# Side-chain chemistry at a nanobody interface with an ADF-H domain

A surface that mixes hydrophobic and charged groups sets a binder two tasks at once: it must shield the nonpolar side chains from water while leaving the charges either solvated or paired. The target here, an ADF-H domain-containing protein from Pentapetalae, presents such a site, with valine and methionine lying among arginines and lysines.

Target sequence: MAVHDDCKLRFQDLKSKRSYRFILFKIEQQQVVVDKLGEPTESYDDFMASFPADECRYAVYDFDFTTEENCQKSKIYFVAWSPDTSRVRMKMVYASSKDRFKRELDGIQVELQATDPSEMSLDIVKTRAL

Starting nanobody sequence: EVQLVESGGGLVQPGGSLRLSCAASGFTSSWKSMSWVRQAPGKGLEWVATIEFRTDTTDYVDSVQGRFTISRDNAKKSLYLQMNSLRAEDTAVYYCARLKFGMTPSPFIVEKRGQGTLVTVSS

The predicted pose of the binder on its target:
Amino acid sequence: MAVHDDCKLRFQDLKSKRSYRFILFKIEQQQVVVDKLGEPTESYDDFMASFPADECRYAVYDFDFTTEENCQKSKIYFVAWSPDTSRVRMKMVYASSKDRFKRELDGIQVELQATDPSEMSLDIVKTRAL
Amino acid sequence: EVQLVESGGGLVQPGGSLRLSCAASGFTSSWKSMSWVRQAPGKGLEWVATIEFRTDTTDYVDSVQGRFTISRDNAKKSLYLQMNSLRAEDTAVYYCARLKFGMTPSPFIVEKRGQGTLVTVSS
């Protein structure tokens, strides 16, 4: 499994420059590529709506939150999207490629795996930030 | 209780064919799919093929695509794996199984399997 150079470049832009709220990635021809770049003004609902119902994806999300001590913080989430309606072969490809791909992305703080939107709801994201 | 029994393994030369069978007893209608997995000597389990029961949709690992065919016979409660153009790399114990996909760190969990049938591809 190869990783297209754009994946690291866009991730660095998200992490260092906060240029994107989120990035979706897909596997094409045994290579991970950028699928969609989320603008900083897009909401969490926009992020969730970007996932196809019957195809796998990886994603990163730059999540801003306030701690119990009223401090503003952010964490970078990695989401592995593997819906039940996706092809078994693709589920296997994404599952087996995940750790290699994450190794290319320095600074992931939280990982979520979701088979439907309820498993990556904003409430779950908030709970995992604390 | 569901019982799974694999058969049809053996010794075969490269380029040869084998047909594996899996007899199921106590099969429930709640099972939506069945799979073949294999384990080469000293290696972990590898997913080989899955058939989805409602649509008969089939999926295969890339290394066997075009060479192996998974099928089933509902009346006989049987699952099959037709293996053609066999290679030394296909040598393994083959299991029919019910899997749950998407688990980390493993891409699947074996929820049920039989005792397996040995396939040896060797000159």

No binder described here has been made or assayed; all structures and binding effects are predictions. Residues are numbered sequentially along each chain, without an antibody numbering scheme.

The site comprises a helical surface bearing target Val88, Arg89, Met92 and Lys98, a preceding loop bearing Arg87, and a strand bearing Gln113. The starting binder meets the junction of loop and helix with CDR2 and the framework residues Trp47 and Asp62, while CDR3 extends along the helix and over to the strand. Each mutant is made from, and compared with, the parent sequence, meaning the best design so far. Mutations are carried forward only when the mutant improves on it.

## 1. p.Thr57Trp

The mutation p.Thr57Trp is predicted to render the binder less potent. Thr57, in CDR2, only grazes target Arg87, and with tryptophan in its place the complex cannot be modelled reliably. An indole can stack against arginine, but this position may lack room for so large a ring.

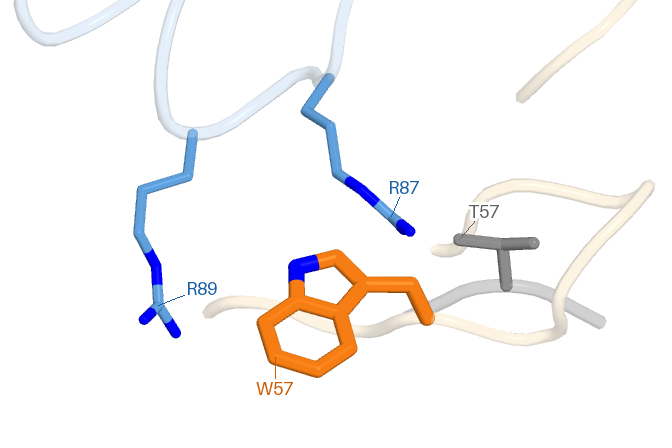
Binder mutation p.Thr57Trp, with the old side chain in gray, the new one in orange, and target Arg87 and Arg89 in blue. Throughout, dashed lines are the polar contacts of just the one model drawn; some don't hold up in repeat predictions, and the text doesn't count them.

## 2. p.Thr58Trp

The computed outcome for p.Thr58Trp, relative to the parent sequence, is a loss. Thr58, also in CDR2, makes a backbone hydrogen bond to target Arg87, whereas the mutant has no dependable binding geometry. Since such a bond needs no particular side chain, tryptophan may act indirectly, by displacing the main chain.

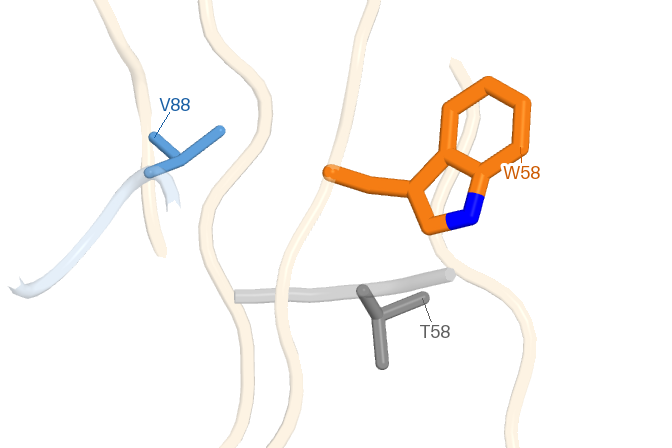
Binder mutation p.Thr58Trp with target Val88.

## 3. p.Asp59Met/p.Pro107Val

Next to the parent sequence, p.Asp59Met/p.Pro107Val is predicted to bind far worse. Asp59 in CDR2 lies against target Arg87, Val88 and Arg89, forming a salt bridge to Arg87 and a hydrogen bond to the Val88 backbone. Pro107 in CDR3 rests on target Met92. The mutant cannot be placed with confidence. Methionine cannot reproduce the carboxylate's polar interactions, which offers an explanation, although either mutation could contribute.

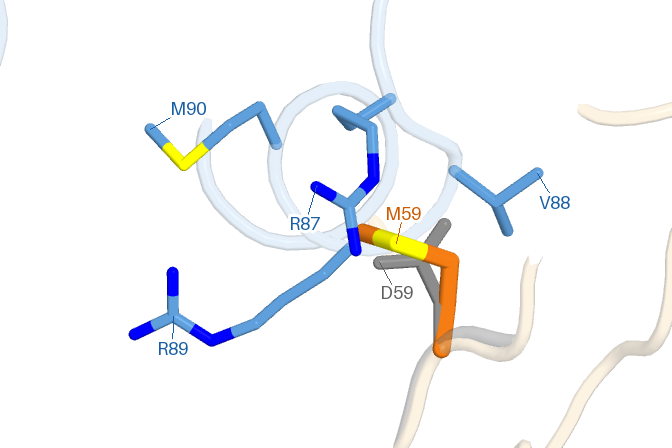
Binder mutation p.Asp59Met, superimposed on the parent pose, with target Arg87, Val88, Arg89 and Met90.

## 4. p.Asp59Trp/p.Phe101Val

With p.Asp59Trp/p.Phe101Val in place, the modelled binder falls far short of the parent sequence. Tryptophan removes the charge that pairs with target Arg87, and valine replaces a CDR3 ring that covers target Val88 and Met92. No convincing complex emerges, perhaps because polar and hydrophobic contacts are weakened together.

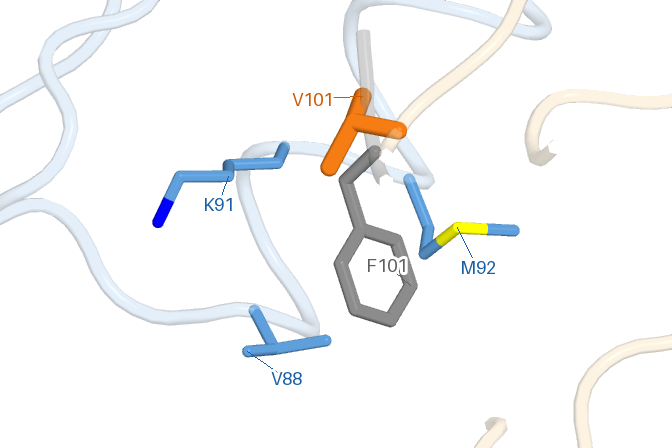
Binder mutation p.Phe101Val, superimposed on the parent pose, with target Val88, Lys91 and Met92.

## 5. p.Thr50Trp/p.Asp59Trp

A binder carrying p.Thr50Trp/p.Asp59Trp is expected to bind much more weakly. Thr50 and Asp59 are small CDR2 residues that both contact target Val88. Two indoles would plausibly crowd that spot while also forfeiting the salt bridge, but the mutant's placement is too uncertain to show this.

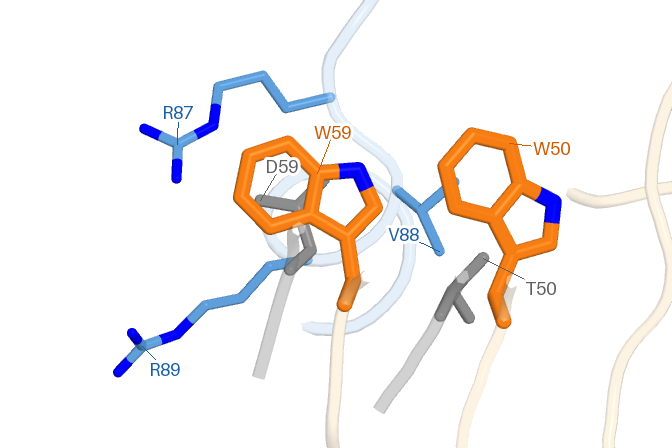
Binder mutations p.Thr50Trp/p.Asp59Trp with target Arg87, Val88 and Arg89.

## 6. p.Asp59Ala/p.Gly102Pro

The pair p.Asp59Ala/p.Gly102Pro is predicted to render the binder far less potent. Alanine deletes the carboxylate facing target Arg87, and proline restricts the CDR3 backbone where glycine skims target Gln113. The mutant has no well-defined pose. Excess bulk at position 59 cannot explain this result, so the missing acid is a reasonable suspect, though proline may do its own damage.

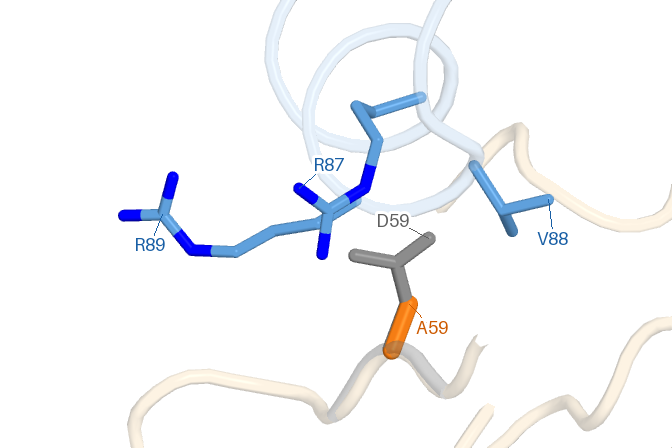
Binder mutation p.Asp59Ala, superimposed on the parent pose, with target Arg87, Val88 and Arg89.

## 7. p.Thr28Ile/p.Pro107Gly

The computed outcome for p.Thr28Ile/p.Pro107Gly is a gain, and this mutant becomes the parent sequence. Position 28 in CDR1 makes no persistent target contact as either residue. Gly107 gives up proline's packing against target Met92 and only brushes Met92 and Ala95, but binder Met103 now settles against target Gln113. A more flexible CDR3 may permit this adjustment, although the effects of the two mutations are not separated.

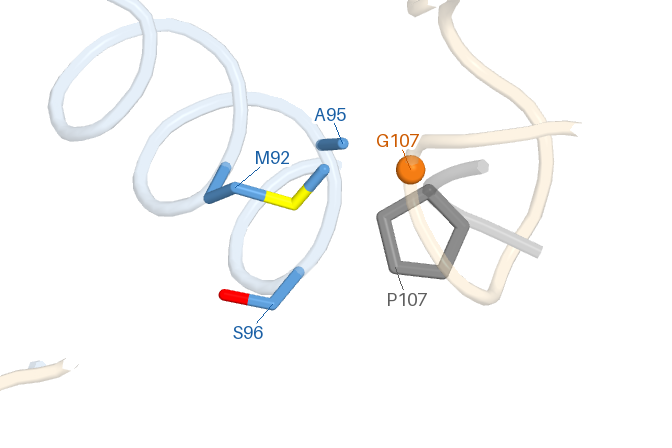
Binder mutation p.Pro107Gly with target Met92, Ala95 and Ser96.

## 8. p.Thr58Ile/p.Ser106Arg

Next to the parent sequence, p.Thr58Ile/p.Ser106Arg is predicted to bind better, and both mutations are carried forward. Isoleucine, β-branched like threonine, preserves the backbone hydrogen bond to target Arg87. Arg106 in CDR3 touches target Met92 as lightly as serine does. These unchanged contacts do not explain the gain.

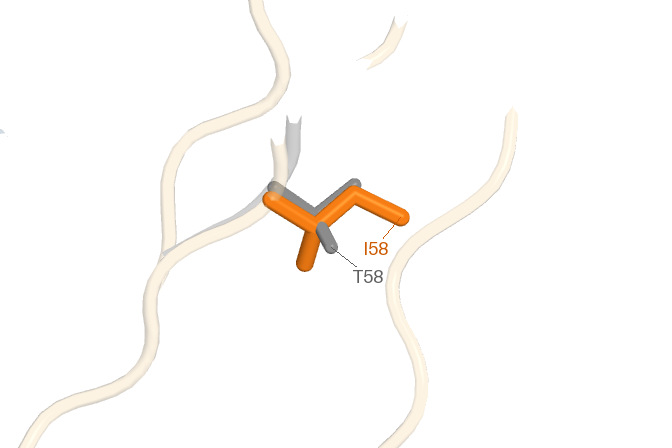
Binder mutation p.Thr58Ile, with no target residue near enough to be drawn.

## 9. p.Gly102Thr

With p.Gly102Thr in place, the modelled binder outbinds the parent sequence and replaces it. Both glycine and threonine make only glancing contact with target Ala95, so no new interaction accounts for the result. Threonine allows fewer backbone conformations and may help hold CDR3 in its bound shape.

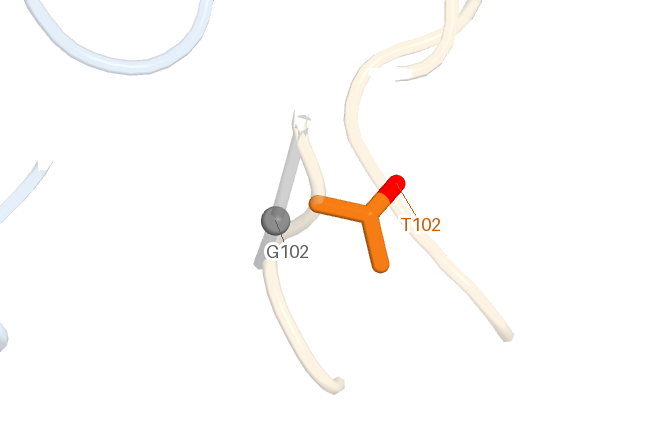
Binder mutation p.Gly102Thr, with no target residue within drawing range.

## 10. p.Thr50Phe/p.Asp59Val

A binder carrying p.Thr50Phe/p.Asp59Val is expected to bind far worse. Both original residues contact target Val88, yet making them more hydrophobic leaves no trustworthy model of the complex. Valine can neither pair with target Arg87 nor accept a hydrogen bond through its side chain, and phenylalanine may be too large for the space threonine occupies.

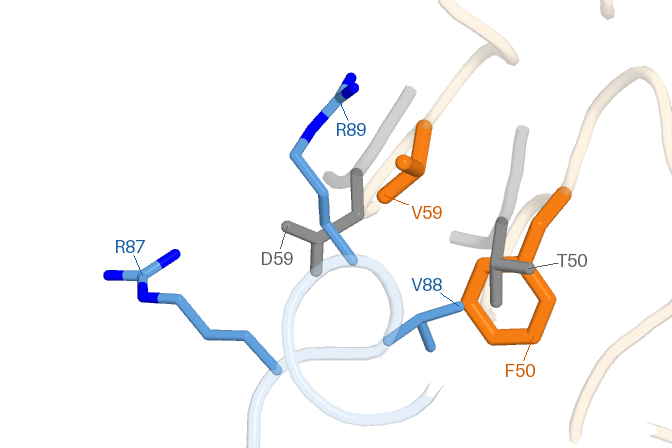
Binder mutations p.Thr50Phe/p.Asp59Val with target Arg87, Val88 and Arg89.

## 11. p.Pro105Phe

The mutation p.Pro105Phe is predicted to leave the binder neither more nor less potent. Pro105 in CDR3 skims target Ala95, Ser96 and Asp99, whereas phenylalanine lies firmly against Ser96. An aromatic ring probably gains little from covering a small polar residue, and proline is retained.

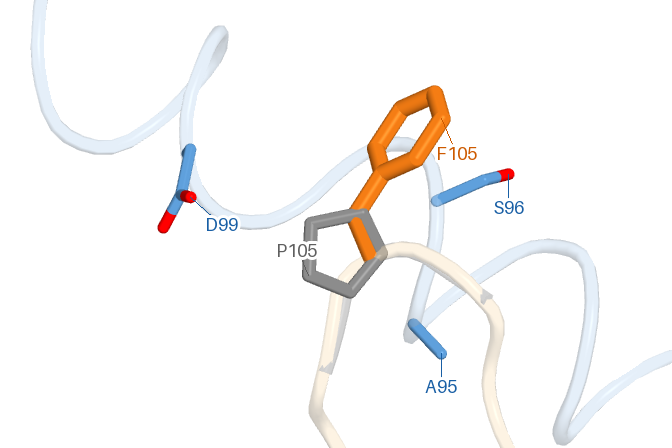
Binder mutation p.Pro105Phe with target Ala95, Ser96 and Asp99.

## 12. p.Asp59Glu/p.Arg106Ile

The computed outcome for p.Asp59Glu/p.Arg106Ile is a loss. Glutamate keeps the salt bridge to target Arg87 and hydrogen bonds to the backbone of both Val88 and Arg89, but no longer packs against Arg89. Target Arg87 also loses its packing with binder Thr57 and its backbone hydrogen bond with binder Ile58. Position 106 stays in marginal contact with target Met92, so the visible disruption centres on CDR2.

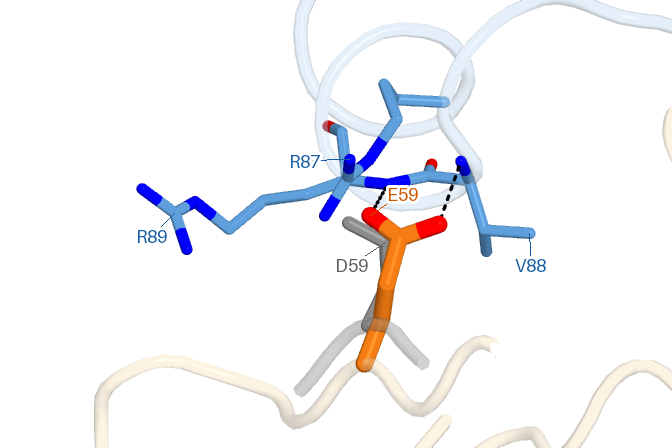
Binder mutation p.Asp59Glu with target Arg87, Val88 and Arg89.

## 13. p.Asp59Glu

Next to the parent sequence, p.Asp59Glu alone is predicted to bind worse. The same contacts change: the salt bridge survives, while binder Thr57 and Ile58 lose their interactions with target Arg87. Glutamate is therefore sufficient to cause the disruption. Its extra methylene probably pushes CDR2 away from the target loop, implying that length matters here as well as charge.

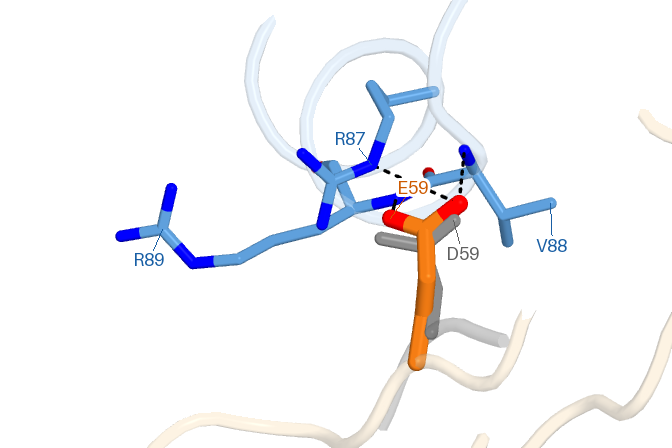
The single binder mutation p.Asp59Glu beside target Arg87, Val88 and Arg89.

## 14. p.Thr104Asp/p.Gly107Pro

With p.Thr104Asp/p.Gly107Pro in place, the modelled binder greatly underperforms the parent sequence. In that parent, Thr104 of CDR3 only brushes target Ala95. Aspartate makes a backbone hydrogen bond to target Gln113 but brings its negative charge close to target Glu111. Pro107 packs against target Met92 and Ala95 more fully than glycine does. Charge repulsion, a stiffer loop, or both may outweigh the added contacts.

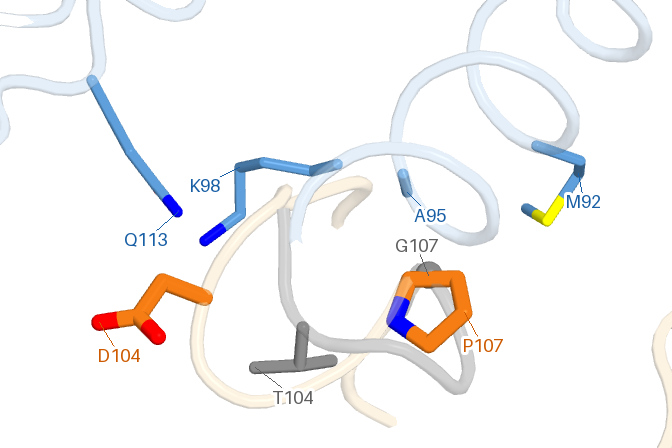
Binder mutations p.Thr104Asp/p.Gly107Pro with target Met92, Ala95, Lys98 and Gln113.

## 15. p.Phe101Tyr/p.Phe108Leu

A binder carrying p.Phe101Tyr/p.Phe108Leu is expected to bind much more weakly. In the parent's CDR3, Phe101 covers target Val88, Lys91 and Met92, and Phe108 also meets Met92. The mutant's position on the target is unresolved. Tyrosine may force a hydroxyl into a nonpolar contact, while leucine removes an aromatic face suited to methionine's sulfur; either could be responsible.

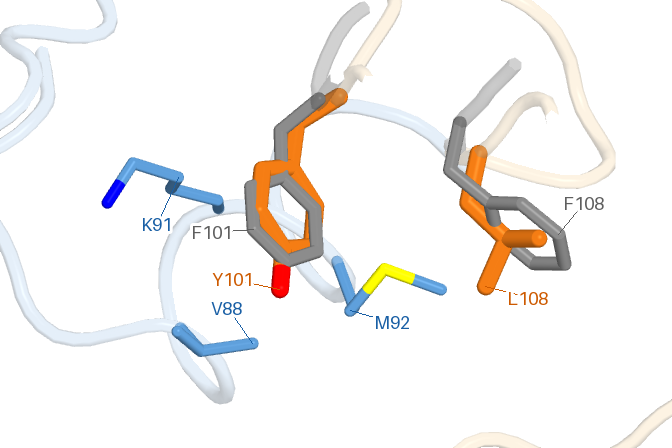
Binder mutations p.Phe101Tyr/p.Phe108Leu with target Val88, Lys91 and Met92.

## 16. p.Ile58Thr

The reversion p.Ile58Thr is predicted to leave potency about the same, so Ile58 stays. Both residues support the backbone hydrogen bond to target Arg87. Their equivalence suggests that the gain in mutant 8 owes more to Arg106, although the background now also includes Thr102.

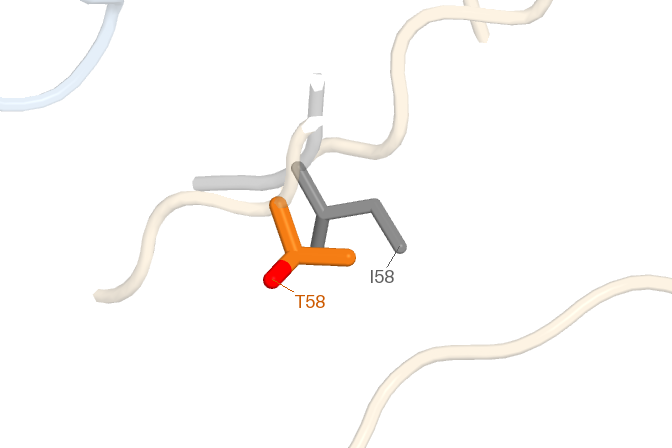
Binder mutation p.Ile58Thr, with no target residue close enough to appear.

## 17. p.Thr50Asp/p.Asp59Arg

The computed outcome for p.Thr50Asp/p.Asp59Arg is a large loss. Arginine reverses the charge facing target Arg87 and Arg89, and aspartate puts an acid where Thr50 meets the nonpolar target Val88. No reliable complex is obtained. Both repulsion and the cost of burying a charge are plausible causes.

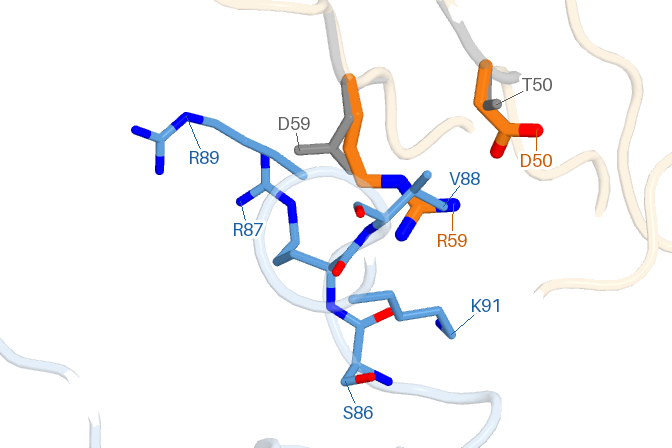
Binder mutations p.Thr50Asp/p.Asp59Arg, superimposed on the parent pose, with target Ser86, Arg87, Val88, Arg89 and Lys91.

## The resulting design and what the site favors

The best design is mutant 9, which carries p.Thr28Ile/p.Thr58Ile/p.Gly102Thr/p.Ser106Arg/p.Pro107Gly. Its interface is modelled with confidence, and it is predicted to bind far better than the starting nanobody.

Final sequence: EVQLVESGGGLVQPGGSLRLSCAASGFISSWKSMSWVRQAPGKGLEWVATIEFRTDTIDYVDSVQGRFTISRDNAKKSLYLQMNSLRAEDTAVYYCARLKFTMTPRGFIVEKRGQGTLVTVSS

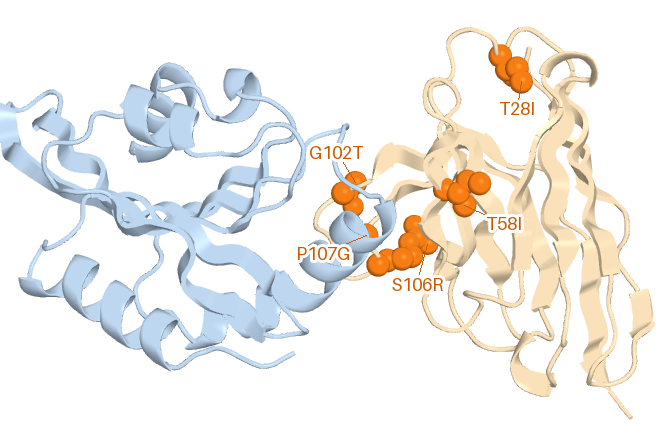
The whole final complex, with the target in pale blue, the binder in pale orange, and side chains that differ from the start as orange spheres.

At the junction of the target's loop and helix, the predictions favor a short acid. Binder Asp59 pairs with target Arg87 and hydrogen bonds to the Val88 backbone; every mutant that replaces it fares worse, although only glutamate is examined alone. Its neighbors are best kept modest in size, with threonine at 50 and 57 and threonine or isoleucine at 58. Salt bridges from binder Asp62 to target Arg89 and from binder Lys32 to target Asp84 add to the modelled polar contacts, though no mutant probes them.

Along the helix, the favored design covers target Val88 and Met92 with the aromatic rings of Trp47 and Phe101, joined by Phe108 at Met92. Binder Met103 lies among target Ala80, Ser82, Tyr94, Ala95, Lys98 and Gln113. The predicted gains accompany changes at lightly contacting CDR3 positions, namely Thr102, Arg106 and Gly107, of which only Thr102 is isolated as a cause.

The predictions argue against tryptophan at binder positions 57 and 58 and against lengthening or removing the acid at 59. On the weaker evidence of paired mutations, they also disfavor bulk or an acid at 50, an acid at 104 together with proline at 107, and even conservative replacement of the phenylalanine pair at 101 and 108.